A minibinder against a Treponema HAD hydrolase

The target was a family IA HAD hydrolase from Treponema, and the binder was a 63-residue protein with three helices. All structures and binding outcomes described here were computational predictions, and none was measured.

Target sequence: MPTVYCVAALAQYIHFFYYIIMTAVLVYFDKGQTAQTNLFLEALKEGAHTRCDDLRILDGYALNDTDRLNMYGYIAVFCAEKPLFASKPDPTVITILKDHGLKEGCKGCVLTVSRGLFSDKFTRNVMNALESCGFMIDYFDSLRTAADARRAGANIG

Starting design: NEEEIMVYASRIASQLIWLKRKANGGSSADTEADRAFRQKILAKGREMTLEEVKAELDRVMSQ

Computed backbone of the complex, before any changes:
């Protein structure tokens, strides 16, 4: 009787934690809320069915206080805004992520847009800043087309 | 302190994969091969001290 109850409760607890830990989140940054970003987000979500049961998508500039990134088993950071000649991200992006729990123990990927010059350096600088917070990056890419985004989505998770 | 060692090992893997992609013209790479390579680097990191993995990251970043 007590043994059966304890096993059932443990099984529910393990199932609940497994679901939360295996849930992936994508946090995107695009102040302009451009149509291209929406196209990429749909393609990313479509590709994400390969490795994720459910991909939660959050607007990085509109996070609630309850949006704690360290509660997810996988975090995709999508810097969807890149000025044509910038080789470094807006530091506000990094500050927002840190303020919402991105720290040592978090893992995921870094996605950027391929635009103008220095897209490879822009991507590495985003990665460096996040790695300095303890973020473990297992995948990165720079997106130019929806096909790129769909392929990248398949690597989320 | 193993978690900190793994963060440094992960940064080493990221830099090496990034350098490979840059050498190949920035094209998308074989992601499965990159993931397998990352796991090998992480496994090597588990055998290293914190000072050793920090020194290796410094060496790799100077390339």
């Amino acid at each position: 009787m007590p043994t059966v109850y304890c096993v059932a409760a443990l099984a529910q607890y393990i199932h609940f934690f497994y679901y939360i830990i295996m849930t992936a989140v994508l946090v995107y940054f695009d102040k302009g809320q451009t149509a291209q970003t929406n196209l990429f987000l749909e393609a990313l979500k479509e590709g994400a069915h390969t490795r994720c049961d459910d991909l939660r998508i959050l607007d990085g500039y509109a996070l609630n206080d309850t949006d704690r990134l360290n509660m997810y088993g996988y975090i995709a950071v999508f810097c969807a805004e890149k000025p044509l000649f910038a080789s470094k991200p807006d530091p506000t992006v990094i500050t927002i992520l840190k303020d919402h729990g991105l720290k040592e123990g978090c893992k995921g990927c870094v996605l950027t847009v391929s635009r103008g010059l220095f897209s490879d350096k822009f991507t590495r600088n985003v990665m460096n800043a996040l790695e300095s917070c303890g973020f473990m990056i297992d995948y990165f890419d720079s997106l130019r087309t929806a096909a790129d985004a769909r392929r990248a989505g398949a690597n989320i998770g | 302190n193993e978690e900190e060692i793994m963060v440094y090992a992960s940064r080493i893997a990221s830099q090496l994969i990034w350098l490979k992609r840059k050498a190949n013209g920035g094209s998308s790479a074989d992601t499965e091969a990159d993931r397998a390579f990352r796991q090998k680097i992480l496994a090597k990191g588990r055998e290293m001290t914190l000072e050793e993995v920090k020194a290796e990251l410094d060496r790799v970043m100077s390339q």

The starting design lay against the target mainly through helix 1. Near its beginning, binder Glu3 hydrogen-bonded to the backbone of target Gly105 and sat close to target Glu104. Binder Met6, Val7 and Ser10 gathered around target Met136, with Val7 also meeting target Gly134. Target Glu131 took a salt bridge from binder Arg11 and a hydrogen bond from binder Ser14, while binder Gln15 hydrogen-bonded to target Arg124. Farther along, binder Ile17, Trp18 and Arg21 rested against target Phe140.

Helix 2 supplied a second line of contacts. Binder Thr31 lay on target Tyr139 and Asn155, binder Arg35 paired with target Asp138, and binder Arg38 reached the backbone of target Ile137. Each mutant carried an edit to the working design, the best binder up to that point, and was compared with it.

Mutant 1. Met61→Ile came out far behind in the prediction. The methionine, in helix 3, had only grazed target Arg124 and Asn128, yet with isoleucine the binder could not be placed reliably. Such slight contacts did not explain the result, although a β-branched side chain may have suited the helix less well.

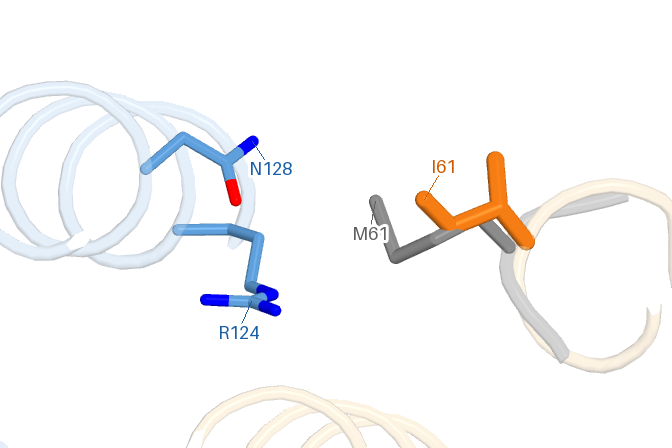
Met61→Ile laid onto the earlier pose, with the old side chain in gray, the new one in orange, and target Arg124 and Asn128 in blue. These views use one predicted model apiece and draw its polar contacts as dashes; a bond that most other predictions lack is treated as absent in the text.

Mutant 2. Asn24→Ser fell far behind the working design. Neither side chain, at the end of helix 1, kept a steady hold on the target. Elsewhere, binder Arg11 lost its salt bridge to target Glu131, and binder Trp18 its hydrogen bond to the backbone of target Asp120. The effect was probably indirect, perhaps arising from a change in how the helix ended.

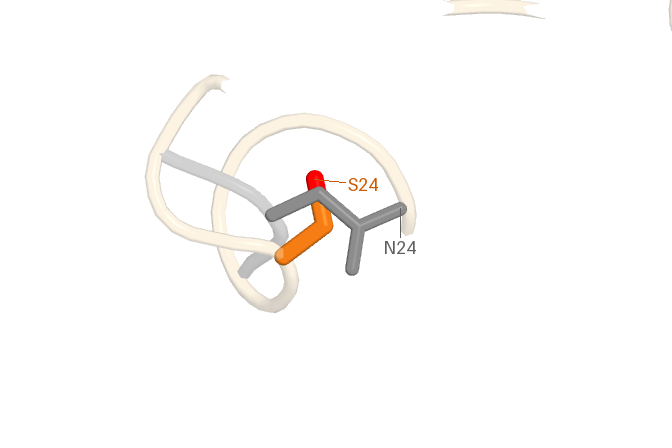
Asn24→Ser, with the old binder laid onto the new pose and no target residue near enough to draw.

Mutant 3. Glu3→Arg put the binder far behind in the prediction. Arginine replaced the like-charge pairing with target Glu104 by a salt bridge, and binder Glu32 gained another with target Arg51. However, the hydrogen bond to target Gly105 disappeared, as did that between binder Trp18 and target Asp120. Matching the neighboring charge was apparently not enough to offset these changes.

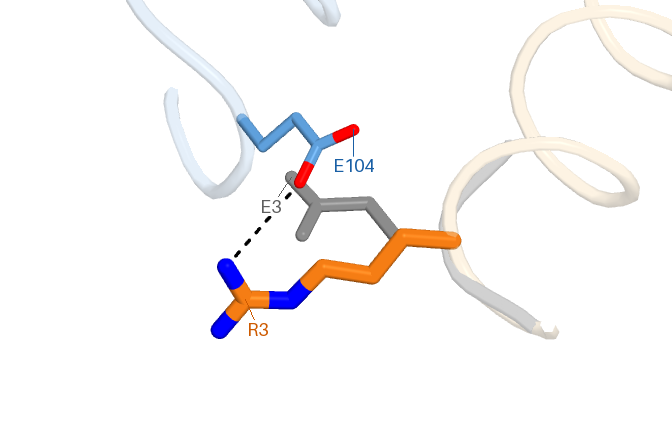
Glu3→Arg beside target Glu104, with the old binder laid onto the new pose.

Mutant 4. Thr31→Pro came out ahead and entered the working design. Proline lay against target Tyr139 and Asn155 just as threonine had, so no new partner accounted for the gain. Its nonpolar ring may have fitted the target tyrosine better than a small hydroxyl-bearing side chain did. The position was also early in helix 2, where a helix accommodates proline most easily.

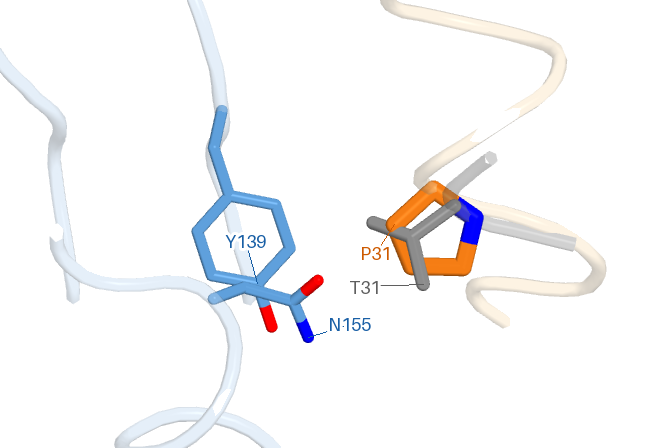
Thr31→Pro with target Tyr139 and Asn155.

Mutant 5. Glu3→Leu moved ahead in the prediction and was carried forward alongside Pro31. The glutamate had hydrogen-bonded to the backbone of target Gly105 while holding its negative charge against target Glu104. Leucine gave up the bond but nestled against both residues. The likely benefit was relief of the repulsion without loss of close packing on this target loop.

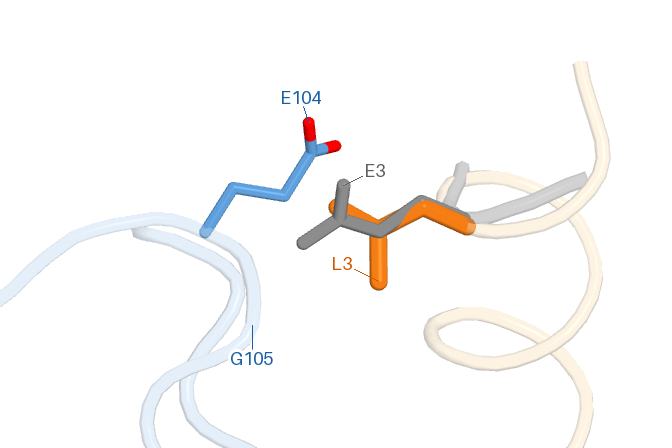
Glu3→Leu with target Glu104 and Gly105.

Mutant 6. Phe37→Tyr finished level with the working design and was not kept. Neither ring made a lasting contact with the target from this position in helix 2, so the added hydroxyl presumably had nothing to offer the interface.

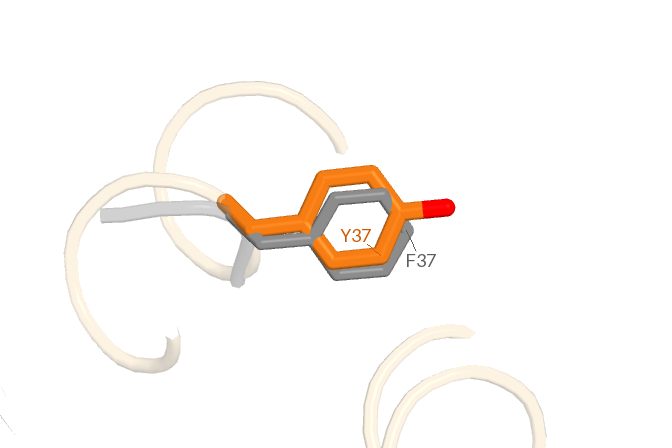
Phe37→Tyr, with no target residue close enough to be shown.

Mutant 7. With Trp18→Ala, the binder dropped far behind. The tryptophan in helix 1 had lain against target Arg124 and Phe140 and hydrogen-bonded to the backbone of target Asp120. An indole offers both a broad flat surface and an NH donor, and alanine's methyl group could replace neither. No dependable binding arrangement was predicted for the mutant, suggesting that Trp18 served as an anchor.

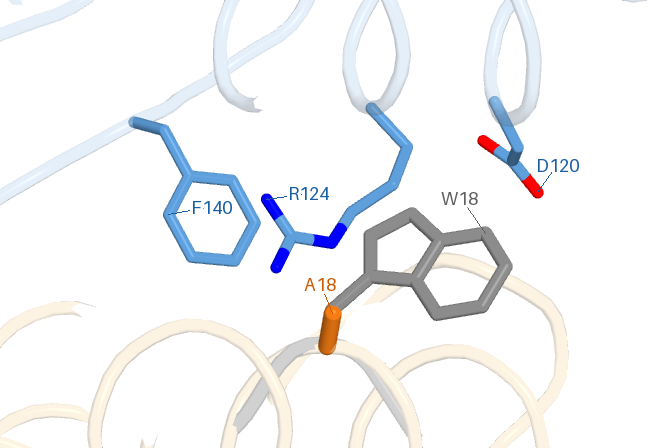
Trp18→Ala laid onto the earlier pose, with target Asp120, Arg124 and Phe140.

Mutant 8. The prediction placed Leu3→Phe far behind. Phenylalanine still touched target Glu104 but no longer Gly105, and nearby binder Val7 lost its contact with target Met136. New packing between binder Arg38 and target Ile137 did not compensate. The larger, rigid ring probably kept the beginning of helix 1 from settling as it had with leucine.

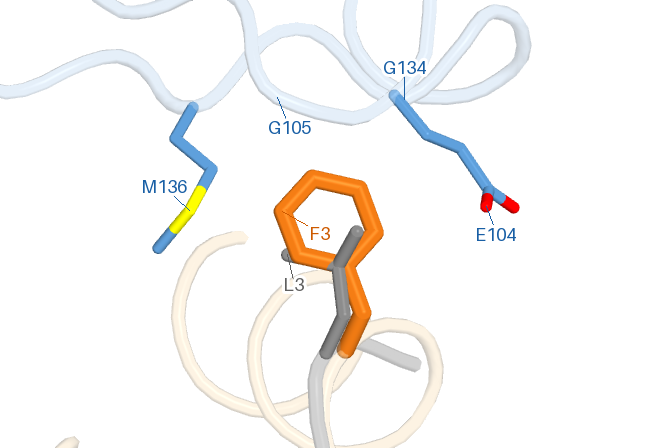
Leu3→Phe with target Glu104, Gly105, Gly134 and Met136.

Mutant 9. Arg38→Ile made little difference to the prediction, and arginine stayed. Isoleucine preserved the packing of this helix 2 position on target Asp138 but could not hydrogen-bond to the backbone of target Ile137. Binder Arg21 also lost a salt bridge to target Asp141. In return, binder Ser14 and Arg35 gained hydrogen bonds to target Arg124 and Tyr74, respectively, so losses and gains may have roughly cancelled.

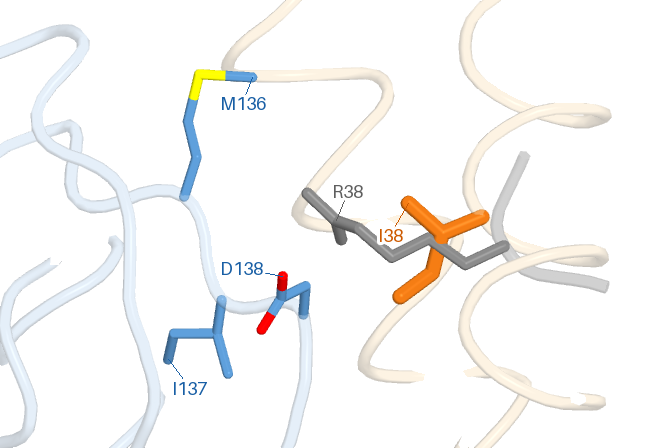
Arg38→Ile with target Met136, Ile137 and Asp138.

Mutant 10. Arg21→Lys came out about even and was not adopted. From helix 1, lysine kept both the packing against target Phe140 and the hydrogen bond to its backbone, but lacked the salt bridge to target Asp141. That bridge therefore seemed dispensable while a long, positively charged side chain maintained the other contacts.

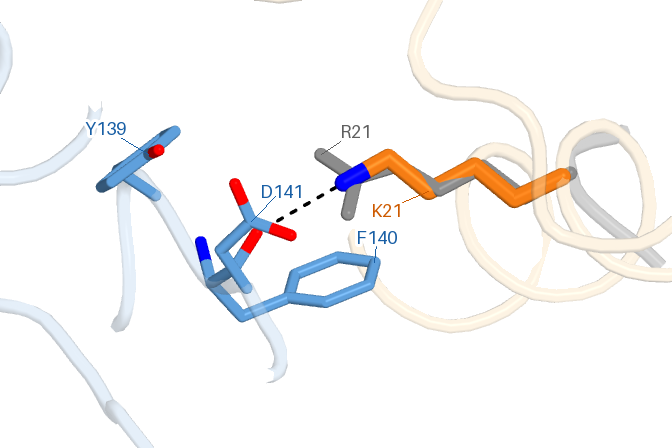
Arg21→Lys with target Tyr139, Phe140 and Asp141.

Mutant 11. Pro31→Tyr drew level with the working design, which retained proline. Tyrosine kept the contacts with target Tyr139 and Asn155, spread onto target Asp141, Arg151 and Ala152, and hydrogen-bonded to that aspartate. The backbone of binder Ala29 also gained a hydrogen bond to target Arg151. Either ring appeared to suit this patch, but the contacts did not explain why the wider footprint brought no further advantage.

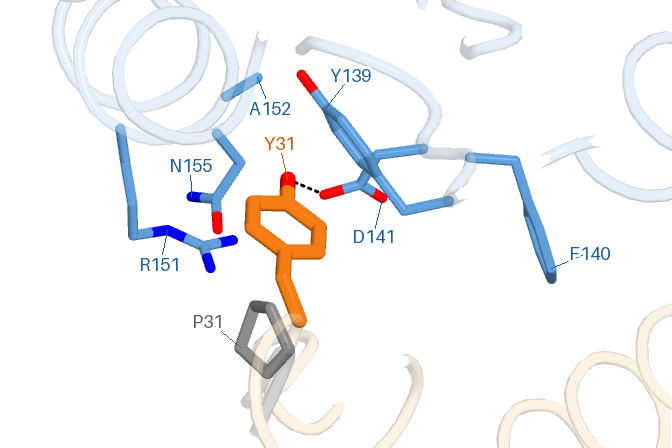
Pro31→Tyr among target Tyr139, Asp141, Arg151, Ala152 and Asn155.

Mutant 12. Ser10→Arg trailed by a wide margin in the prediction. The small serine in helix 1 had sat against target Met136. Arginine kept that contact and formed a salt bridge with target Glu104, but the binder shifted. Its Leu3 left target Gly105, and its Val7 left target Gly134 and Met136. Making room for the long side chain seemed to cost more than the charge pair returned.

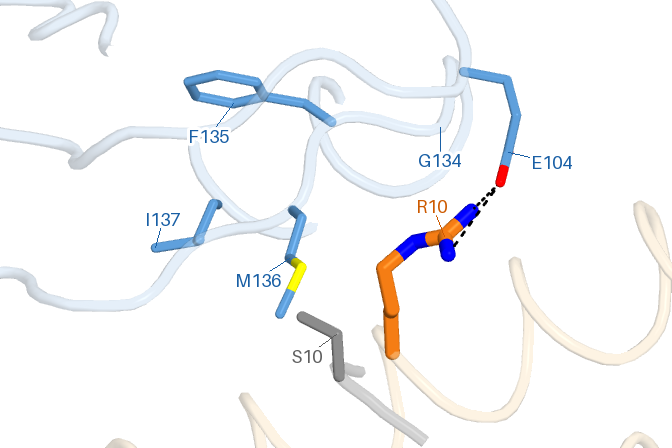
Ser10→Arg with target Glu104 and the stretch from Gly134 to Ile137.

Mutant 13. Arg35→Leu ended far behind. Although close to the like charge of target Arg51, the arginine had tied helix 2 to target Asp138 by a salt bridge and to the backbone of target Asn155 by a hydrogen bond. Leucine could form neither link. The binder was modelled in a different pose, with leucine against target Glu131, Gly134, Phe135 and Met136, suggesting that the polar links had helped set its orientation.

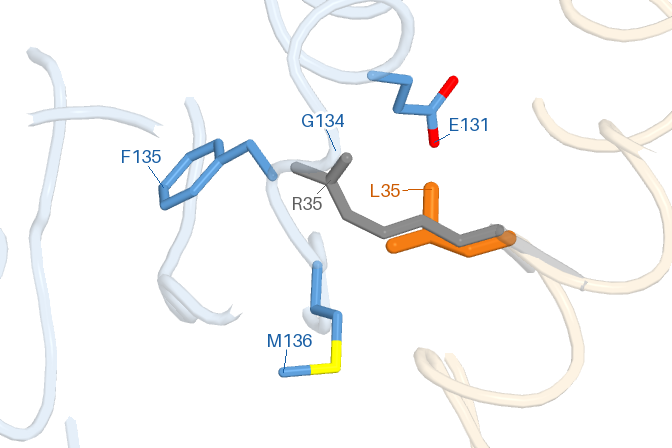
Arg35→Leu with target Glu131, Gly134, Phe135 and Met136, the old binder laid onto the new pose.

Mutant 14. Arg35→His also came out far behind in the prediction. The binder slid from its earlier position, and histidine hydrogen-bonded to target Glu104 and touched target Met136 instead of engaging target Asp138 and Asn155. Polarity alone appeared insufficient, since histidine is shorter than arginine and mostly uncharged at neutral pH.

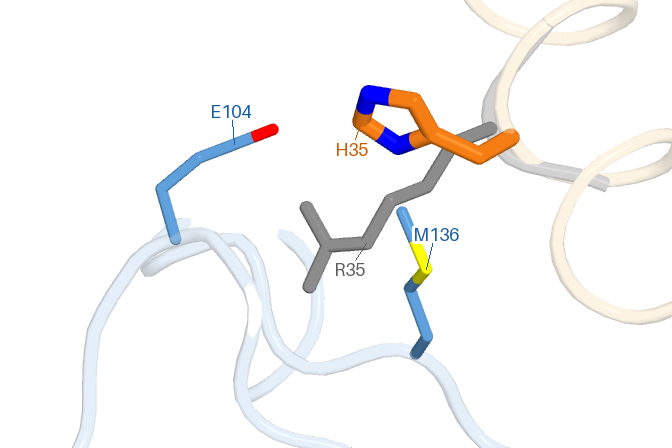
Arg35→His with target Glu104 and Met136, the old binder laid onto the new pose.

Mutant 15. Arg35→Glu left the mutant far behind, with no trustworthy placement on the target. In the earlier pose, glutamate might have complemented target Arg51, but it would have faced the like charge of target Asp138 and had no donor for the backbone of target Asn155. Together with leucine and histidine, it pointed to a need for arginine's reach, positive charge and hydrogen-bond donors.

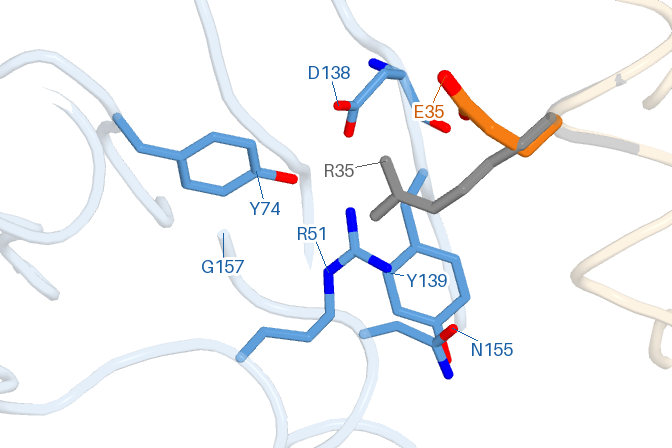
Arg35→Glu laid onto the earlier pose, near target Arg51, Tyr74, Asp138 and Asn155.

Mutant 16. Leu3→Ala came out behind, and leucine remained. Where leucine had covered target Glu104 and Gly105, alanine merely brushed the glutamate. Absence of charge was thus unlikely to be the whole of leucine's advantage. Size seemed to matter too, with alanine too short for the site and phenylalanine too bulky.

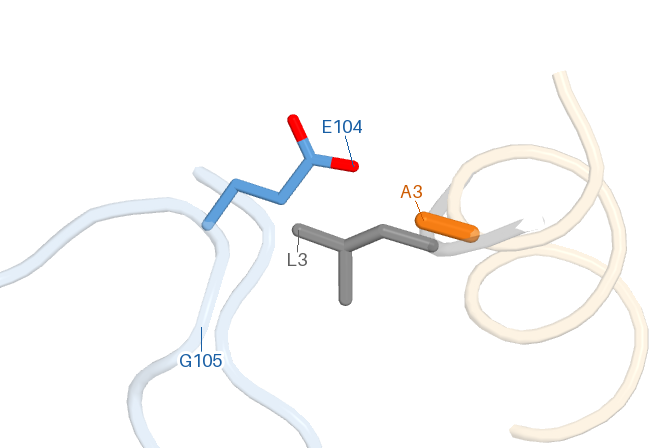
Leu3→Ala with target Glu104 and Gly105.

Mutant 17. Ser28→Gln left the prediction essentially unchanged and was not carried forward. The serine, in the loop between helices 1 and 2, had no consistent partner on the target, and glutamine only just reached target Arg151. Binder Arg35 gained a hydrogen bond to target Tyr74, without evident benefit.

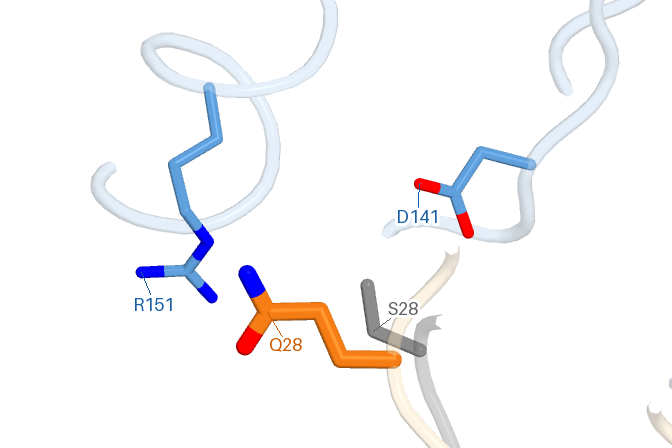
Ser28→Gln with target Asp141 and Arg151.

The best design overall carried Glu3→Leu/Thr31→Pro and came out far ahead of the starting design, with a confidently predicted interface.

Final design: NELEIMVYASRIASQLIWLKRKANGGSSADPEADRAFRQKILAKGREMTLEEVKAELDRVMSQ

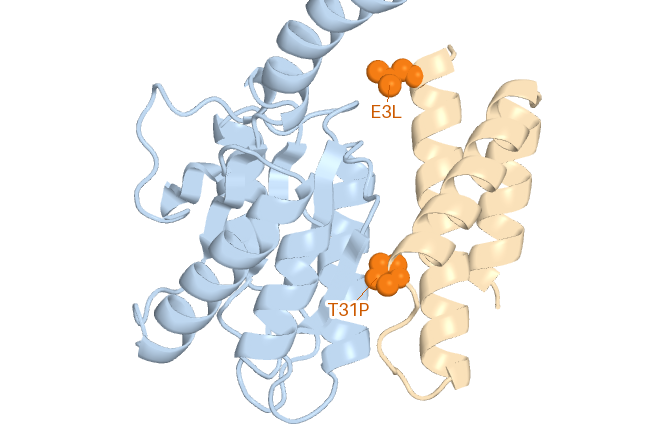
The whole final complex, with the target in pale blue, the binder in pale orange, and the side chains from Glu3→Leu/Thr31→Pro as orange spheres.

Against this target, the predictions favored a binder held by both helices 1 and 2. Binder position 18 called for the broad surface and hydrogen-bond donor of tryptophan, set among target Asp120, Arg124 and Phe140. Position 35 called for arginine, spanning target Asp138 and the backbone of Asn155. At position 3, a medium-sized nonpolar side chain suited the target's Glu104–Gly105 loop best, and a small residue at position 10 appeared to let binder Val7 stay against target Gly134 and Met136. Either proline or tyrosine served at position 31, beside target Tyr139. The binder also tolerated Lys21, Gln28, Tyr37 and Ile38, each tried singly.

The predictions disfavored trimming binder Trp18, replacing Arg35, and putting a charged, very small or aromatic side chain at position 3. Ser24 and Ile61 were also costly, although those binder positions had little or no direct contact with the target. Arginine at binder position 3 or 10 formed a salt bridge with target Glu104 and still fell far behind, so the predictions favored preserving the existing fit over adding a charge pair at its expense.